A glutamate on a surface loop is the landmark of this site on bacterial orotidine 5'-phosphate decarboxylase, which also takes in several helices and the end of the chain. The binder is a 115-residue nanobody. Every structure and every verdict on binding here comes from calculation, with no experiment behind it.

Target sequence: MIIVALDFDSAEKALNLVDTVKEYTPYFKVGLELFSRCGTSIVKEISDRSCKVFLDLKYHDIPNTVKSAAKVAIEAGVWMYNIHALGGYEFMKSVAEFNREYAEKIGVKPPLLIAVTVLTSLSNEDLRLVGIESDVDAEVLRLAELAKKAGLDGVVCSAKEVRKIKENLGEDFITVTPGIRPSWAAKNDQKRVVTPRDAVKLGTDYMVIGRPITRAPSPAEATKRILDEINSLEV

Starting nanobody: EVQLVESGGGLVQAGESLRLSCAASGSVSIKYVAGWYRQPPGKQREGVAAINENDVTKYAESVKGRFAISKANAKNTVYLQMNSLRPEDTAVYYCKVERFLEDYWGQGTQVTVSS

Structure prediction before any mutation:
């Protein structure tokens, strides 16, 4: 399924995009830039359009602080949000329990709770500098295992990590995969990218797509073209 | 480790129906892309039907309107309902599952349609 990244600095631009593409996908990602500008009002406005918000703020703080933030997110009607696995097992378990309990208390479906493992900007050397001896790939799986044990619903992972995560943690453990671009939207300085069709064949649950949709001449046509690509079959 | 097991083949008269089943076991899921292929006597393997995780289907022109692909995710099983069978449908039928950029094939089941 397609999650459209709303990397805008204004609610007006973000909501115009939502209205343009919501007939093709109901899923939208609100990150630090848009949320820092708009606060929870943007989540509510997207939700009022019968759309679903992935609040991508990567909560990382002491448990009571994160629970307070999660409470606000649940009340705002988020569909999915994420926390850092490096907060530890007890942290993740505590937030996961709170997420279910508080959502039930106020009569809503608990949002999907997703772990952030190792940020894609980090190298093996960066990990060693903070005392992690494992390679990035091994650390991603280790943190994903910990997140599952703690009761989280899934992880953000790259396309290269989907197979290992699904094979070790099961098909029901959700994967959210950023960095997906169709071949017709590749840039000159891009190496080969993972296309929407590749992501489907790899079996990720959600693919996050930004500028190929939001910067297209027609975001609606771009979204439809991507949807057609992921549904294409050969006989 | 990974097994796709076809069943439901046999000998039938022209105009009759058969339902093929393909059960996947091991770590491979039929949730994503699954399909049916056939190899008629003395011919190359050809595509028959395919289905994806959104239940979008595609059929070869020679079987359109007569055959129907479906799946039961809870049973990890793909089906091929074959109606109005013709002698030309005589073949070994194989299921295929696509997962992790790889193709997995069953052993095949014989379908023989007599005139």
């Amino acid at each position: 399924m397609i999650i459209v990244a709303l990397d805008f600095d204004s609610a007006e631009k973000a909501l115009n995009l939502v209205d343009t593409v919501k007939e093709y996908t109901p899923y939208f990602k609100v990150g630090l830039e848009l949320f820092s500008r708009c606060g929870t009002s943007i989540v509510k406005e997207i939700s009022d359009r019968s759309c679903k918000v992935f609040l991508d703020l990567k909560y990382h703080d002491i448990p009571n602080t994160v629970k307070s933030a999660a409470k606000v997110a649940i009340e705002a009607g988020v569909w999915m949000y994420n926390i850092h696995a490096l907060g530890g097992y007890e942290f993740m378990k505590s937030v996961a329990e709170f997420n279910r309990e508080y959502a039930e208390k106020i009569g809503v479906k608990p949002p999907l709770l997703i772990a952030v493992t190792v940020l894609t900007s980090l190298s093996n050397e960066d990990l060693r500098l903070v005392g992690i001896e494992s390679d990035v790939d091994a650390e991603v799986l280790r943190l994903a295992e910990l997140a599952k044990k703690a009761g989280l619903d899934g992880v953000v992972c790259s396309a290269k990590e989907v197979r290992k995560i699904k094979e070790n943690l099961g098909e029901d453990f959700i994967t959210v995969t950023p960095g997906i671009r169709p071949s017709w939207a590749a840039k000159n300085d891009q190496k080969r990218v993972v296309t929407p069709r590749d992501a489907v064949k790899l079996g990720t649950d959600y693919m996050v797509i930004g500028r190929p949709i939001t910067r297209a001449p027609s975001p609606a046509e771009a979204t439809k073209r991507i949807l057609d690509e992921i549904n294409s079959l050969e006989v | 480790e990974v097994q796709l097991v076809e069943s439901g083949g046999g000998l039938v008269q022209a105009g009759e129906s058969l339902r093929l089943s393909c059960a996947a076991s091991g770590s491979v899921s039929i949730k994503y892309v699954a399909g049916w292929y056939r190899q008629p006597p003395g011919k190359q393997r050809e595509g028959v039907a395919a289905i994806n995780e959104n239940d979008v289907t595609k059929y070869a022109e020679s079987v359109k309107g007569r055959f129907a692909i479906s799946k039961a995710n809870a049973k990890n099983t793909v089906y091929l309902q074959m109606n109005s069978l013709r002698p030309e449908d005589t073949a070994v039928y194989y299921c295929k599952v696509e997962r992790f950029l790889e193709d997995y094939w069953g052993q095949g089941t014989q379908v023989t349609v007599s005139s």

Numbering runs sequentially along each chain, with no antibody scheme. The glutamate is the target's Glu171, and the nanobody meets it with Ser29 and Tyr32 of CDR1 and Arg99 of CDR3. CDR3 also lies across the target helices carrying Arg163 and Lys201, while CDR2 follows the target's tail from Asn231 to Val235. Each trial modifies the parent, meaning the best design so far.

Trial 1 puts aspartate in place of both Glu98 and Phe100 in CDR3. Glu98 only grazes the target's Lys201, whereas Phe100 rests against the target's Arg163, Lys166 and Glu167 and shares a backbone hydrogen bond with Lys201. The pair is predicted to be damaging. No reliable pose emerges, but a short carboxylate is probably a poor substitute for a ring lying on long side chains. The two changes cannot be judged separately.

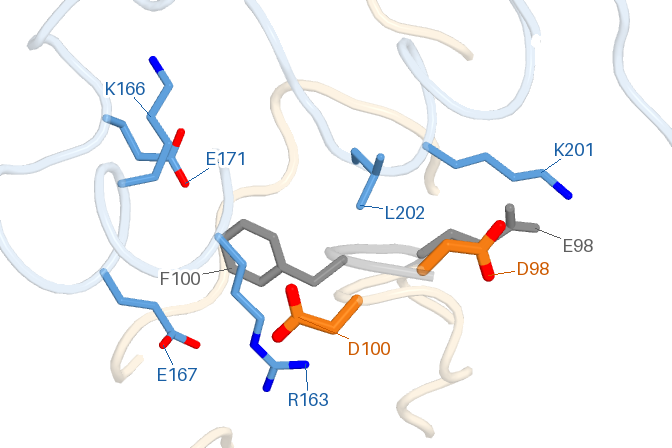
Aspartate in place of Glu98 and Phe100, laid onto the parent's pose near target Arg163, Lys166 and Lys201, with old side chains gray, new ones orange and target residues blue. Here and below, any dashes link polar atoms that lie close in one sampled model; the text goes by what most predictions agree on, which may be fewer bonds.

Trial 2 has proline in place of Val56, valine in place of Phe100 and tyrosine in place of Glu102. Besides the Phe100 contacts, this involves Val56's packing against the target's Asn231 and Glu102's salt bridge to the target's Arg163. The calculation disfavors the combination and cannot place it with confidence. Lost ring surface, lost charge or a constrained CDR2 backbone could each be responsible.

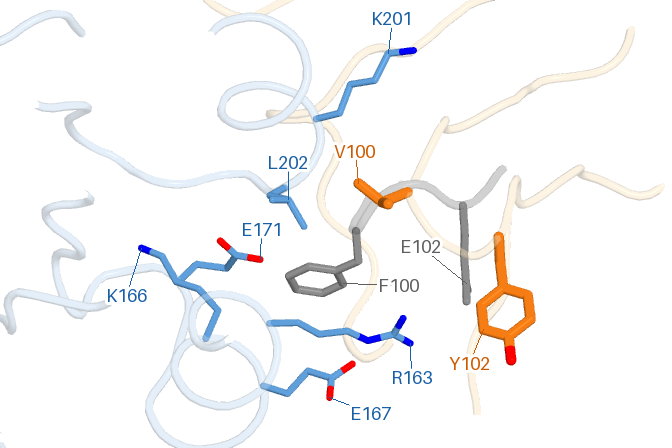
Valine in place of Phe100 and tyrosine in place of Glu102, laid onto the parent's pose near target Arg163, Lys166 and Glu167.

In trial 3, serine stands in place of Asn54, which hydrogen-bonds from CDR2 to the target's Asn231, and methionine in place of Phe100, on the Arg163 helix. This variant is disfavored, and its contacts are uncertain. Serine may be too short to reach, or flexible methionine may pack less well than a flat ring.

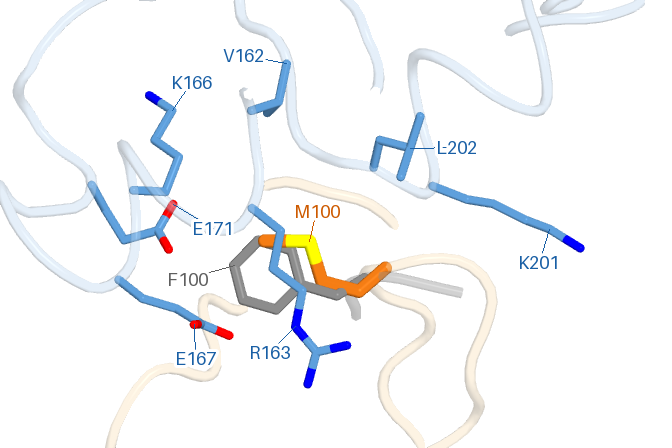
Methionine in place of Phe100, with target Arg163, Lys166 and Glu167.

Trial 4 brings threonine in place of Ile51, phenylalanine in place of Tyr59 and proline in place of Leu101. The first two, in CDR2, merely brush the target's Leu233 and Val235 respectively, while Leu101 leans on the target's Lys201 and Leu202. The set is predicted to be tolerated, with no gain, so the parent stays.

The CDR2 positions remain marginal, and Pro101 makes no lasting contact. The binder's Phe100 trades packing on Arg163 and Lys166 for Lys201 and Leu202, its Asp103 gains a salt bridge to Lys201, and its Arg99 loses the one to Glu171. The gains and losses seem to cancel.

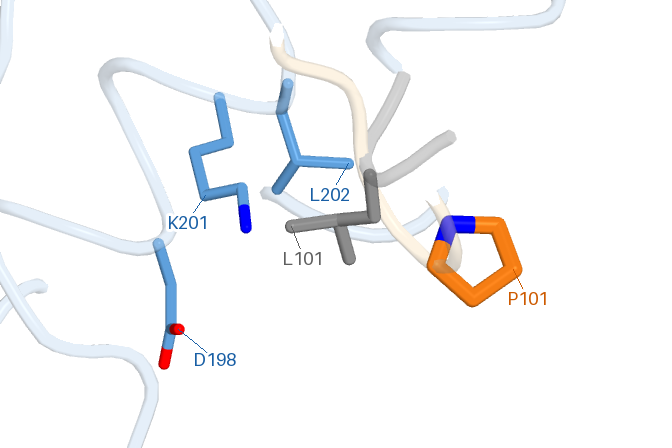
Proline in place of Leu101, with target Asp198, Lys201 and Leu202.

Trial 5 isolates tyrosine in place of Glu102, the partner of the target's Arg163. The change is predicted to be damaging, and no dependable pose results. A neutral ring cannot form the salt bridge, so the charge probably matters. This change could have sufficed to spoil trial 2.

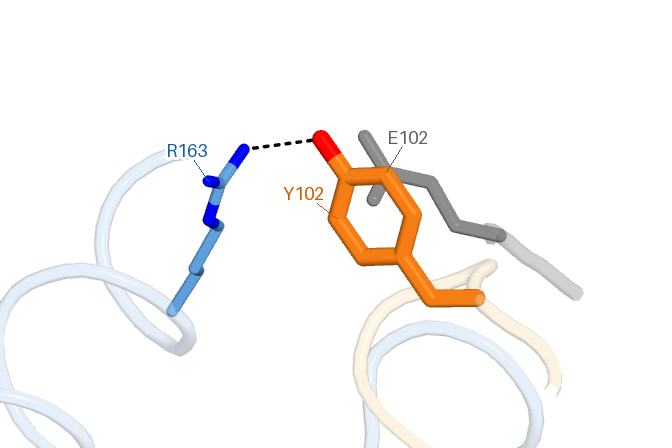
Tyrosine in place of Glu102, with target Arg163.

Trial 6 combines phenylalanine in place of Tyr32, aspartate in place of Val56 and isoleucine in place of Leu101. Tyr32 hydrogen-bonds to the target's Glu171 and to the backbone of Gly203, against which it also lies. Val56 contacts the target's Asn231, and Leu101 its Lys201 and Leu202. The calculation disfavors the trio. Without a trustworthy pose, the missing hydroxyl, the added charge and the altered branching all remain possible causes.

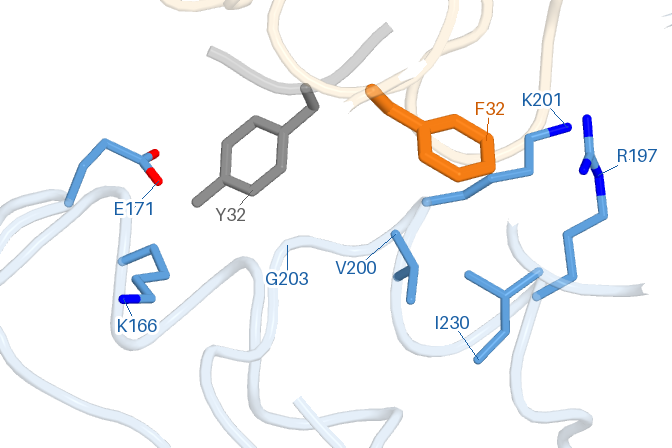
Phenylalanine in place of Tyr32, with target Glu171, Val200 and Gly203.

Trial 7 sets leucine in place of Arg99 and glutamate in place of Leu101. Arg99 pairs with the target's Glu171 and hydrogen-bonds to the backbone of its Leu202, beside Leu101's packing site. Together the changes are predicted to be damaging, leaving the pose unresolved. Removing a positive charge and adding a negative one may suit the surroundings of Glu171 poorly.

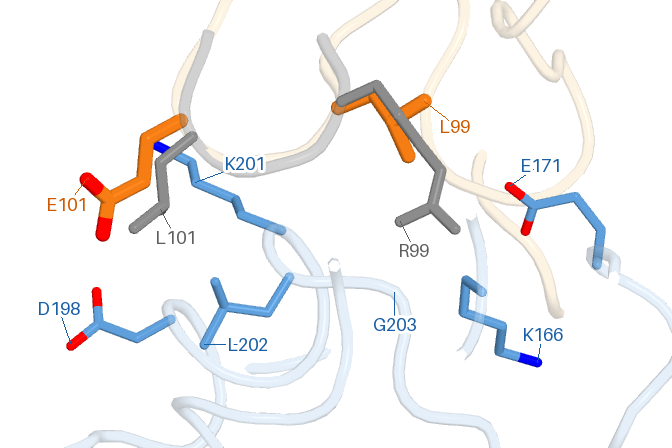
Leucine in place of Arg99 and glutamate in place of Leu101, with target Glu171, Lys201 and Leu202.

Trial 8 puts phenylalanine in place of Glu53, a CDR2 residue that scarcely reaches the target's Val200. The change is predicted to be advantageous, and this design becomes the parent. The ring settles against the target's Val200 and Ile230. These aliphatic side chains offer a carboxylate little, so the gain likely comes from covering them with a hydrophobic group.

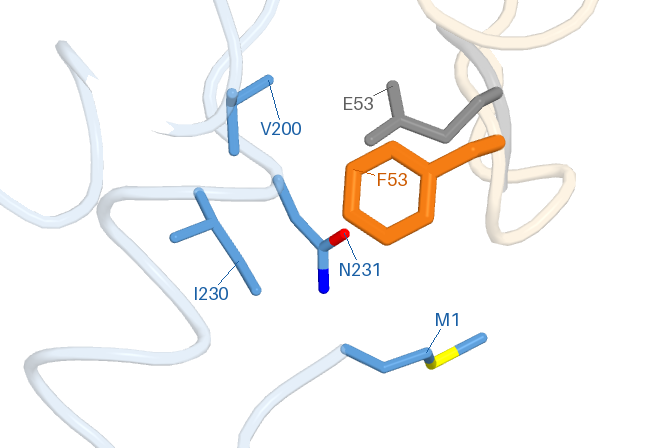
Phenylalanine in place of Glu53, with target Val200 and Ile230.

Trial 9 has isoleucine in place of Phe53, on that hydrophobic patch, and phenylalanine in place of Asn54, the hydrogen-bond partner of the target's Asn231. The pair is strongly disfavored by the calculation, which finds no convincing pose. Isoleucine may cover the patch less well, and a ring at 54 adds bulk while giving up the hydrogen bond.

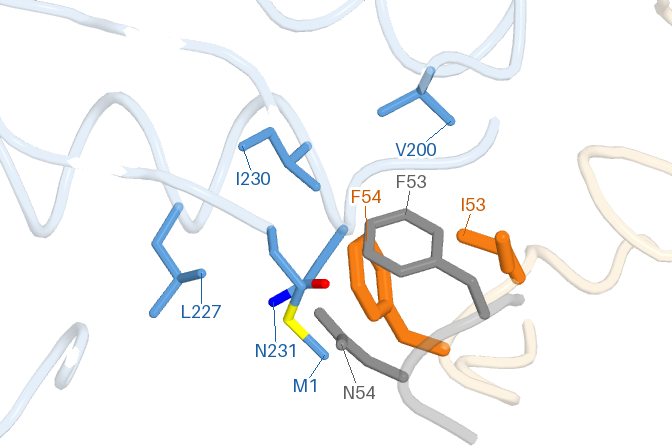
Isoleucine in place of Phe53 and phenylalanine in place of Asn54, with target Val200, Ile230 and Asn231.

In trial 10, histidine goes in place of Tyr59, which skims the target's Val235. The change is predicted to be tolerated but neutral, and is not kept. Histidine makes the same glancing contact. As with phenylalanine in trial 4, the choice of ring seems to matter little at this edge.

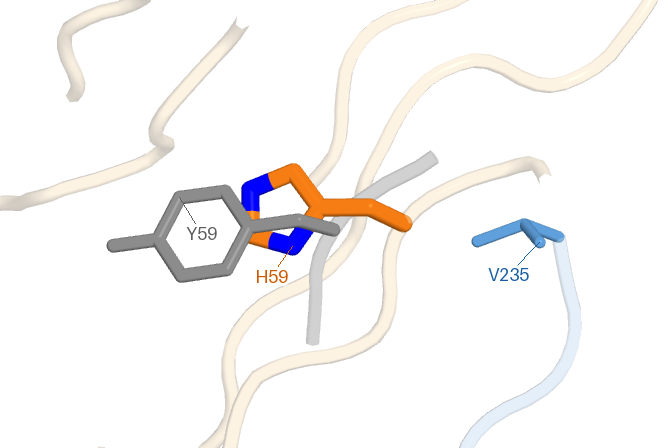
Histidine in place of Tyr59, with target Val235.

Trial 11 introduces arginine in place of Val28, a CDR1 residue with no persistent target contact. The calculation disfavors it. The arginine finds no steady partner either, and the binder's Tyr32 stops packing against the target's Gly203. An indirect shift of CDR1 is possible, but the contacts do not really explain the result.

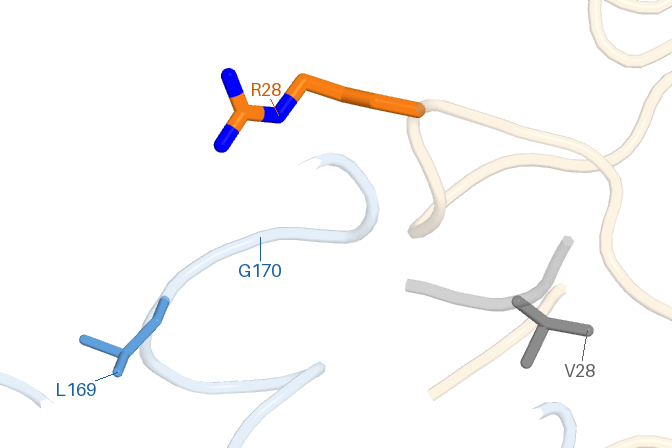
Arginine in place of Val28, with the parent laid onto the new pose near target Leu169 and Gly170.

Trial 12 puts aspartate in place of Asn54, whose hydrogen bond goes to the target's Asn231. This is predicted to be severely damaging, and the nanobody cannot be placed reliably. Since the shape is almost unchanged, the likely cause is the loss of the amide's hydrogen-bond donor or the arrival of a charge.

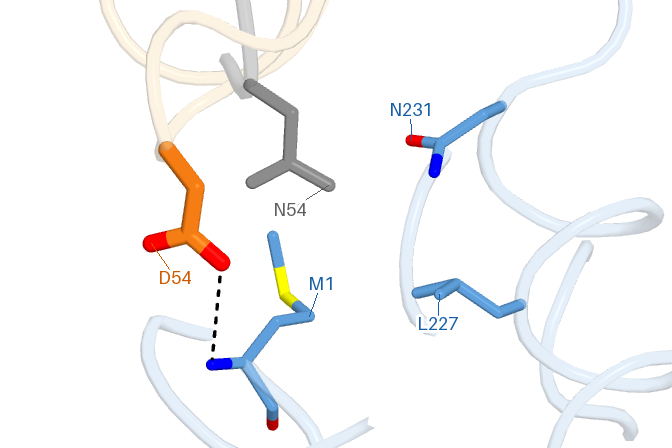
Aspartate in place of Asn54, with target Met1, Leu227 and Asn231.

Trial 13 offers isoleucine in place of Asn54, at the same contact with the target's Asn231. It is heavily disfavored, again without a credible pose. Isoleucine is uncharged, so charge cannot be the whole story. Serine, phenylalanine, aspartate and isoleucine all lack the amide, which suggests that this group is what the position needs.

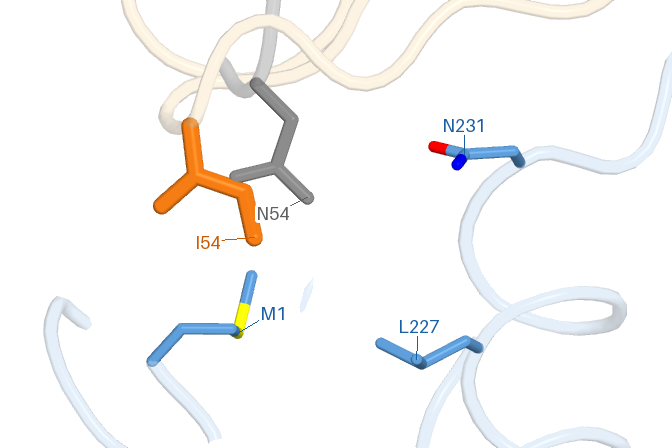
Isoleucine in place of Asn54, with target Met1, Leu227 and Asn231.

Trial 14 combines isoleucine in place of Ser29, histidine in place of Tyr59 and asparagine in place of Tyr104. Ser29 lies against the target's Glu171, while Tyr59 and CDR3's Tyr104 only graze its Val235 and Arg163 respectively. The set is favored by the calculation, and all three changes pass into the new parent.

Neither Ile29 nor Asn104 holds a steady contact, and His59 stays marginal. However, the binder's Lys31 gains a salt bridge to Glu171, though it also nears the target's like-charged Lys166, and Tyr32 now packs against Glu171. The binder's Asn52 loses its packing on the target's Leu233, and Arg99 its hydrogen bond to the Leu202 backbone. CDR1 may sit better around the glutamate, but no single change can take the credit.

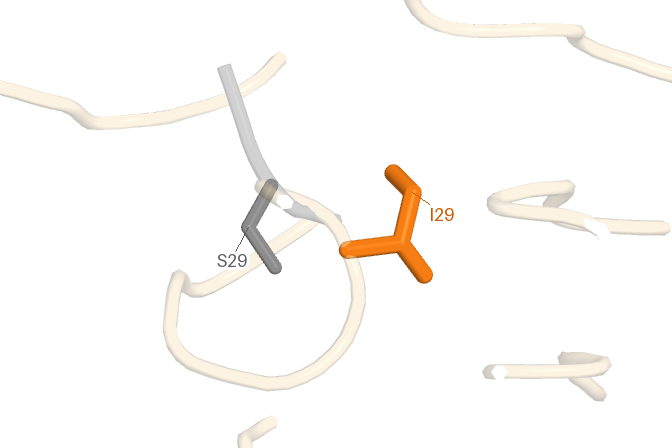
Isoleucine in place of Ser29, with the parent laid onto the new pose.

Trial 15 has serine in place of Ile29, which lacks a stable partner, and arginine in place of Lys31, which bridges to the target's Glu171 and Asp205 close to its Lys166. The pair is predicted to be advantageous and is carried forward.

Ser29 touches Glu171 and hydrogen-bonds to it, while Arg31 lies along that glutamate and forms a salt bridge with the target's Asp172. The binder's Tyr32 gives up Glu171 and its Gly203 packing for the target's Val200 and Lys201, and Asn52 regains Leu233. Arginine's longer reach may engage the acidic loop with less repulsion from Lys166, although serine's share cannot be separated out.

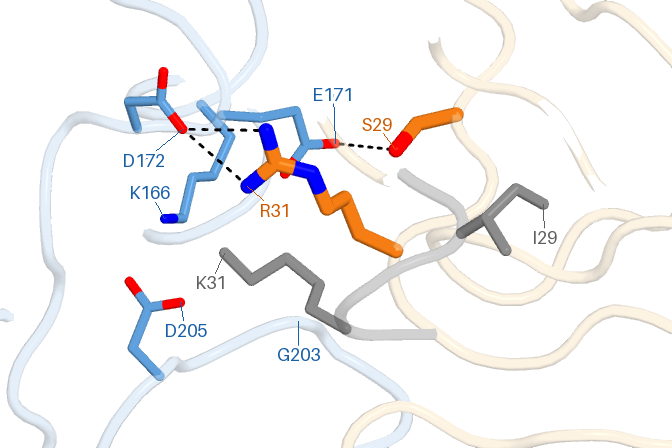
Arginine in place of Lys31 and serine in place of Ile29, with target Lys166, Glu171, Asp172 and Asp205.

The trial 15 design is the best overall, strongly favored over the start and modelled with a confident interface. It differs from the start by arginine in place of Lys31, phenylalanine in place of Glu53, histidine in place of Tyr59 and asparagine in place of Tyr104.

Final nanobody: EVQLVESGGGLVQAGESLRLSCAASGSVSIRYVAGWYRQPPGKQREGVAAINFNDVTKHAESVKGRFAISKANAKNTVYLQMNSLRPEDTAVYYCKVERFLEDNWGQGTQVTVSS

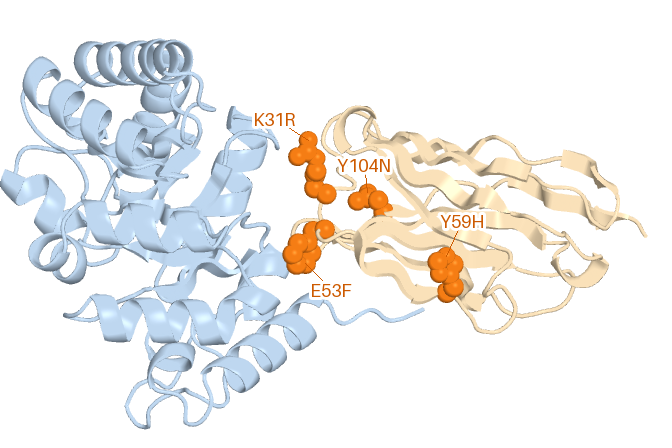
The whole final complex, with the target pale blue, the binder pale orange and the side chains that differ from the start as orange spheres.

Against this target, the predictions favor a CDR2 with a hydrophobic ring at 53 for the target's Val200 and Ile230 and asparagine at 54 for its Asn231, along with glutamate at 102 in CDR3 for its Arg163. Single changes support each of these. Combined changes point, less firmly, to Ser29, Arg31 and Arg99 facing the target's acidic Glu171 and Asp172 loop, and to Phe100 across its Arg163 and Lys166. The binder's Val33, Ala50, Asn52 and Lys58 gather around the target's Leu233 but are untested, while position 59 accepts other rings. The calculations argue against replacing the amide at 54, even with aspartate, against removing the charge at 102, and against arginine at 28.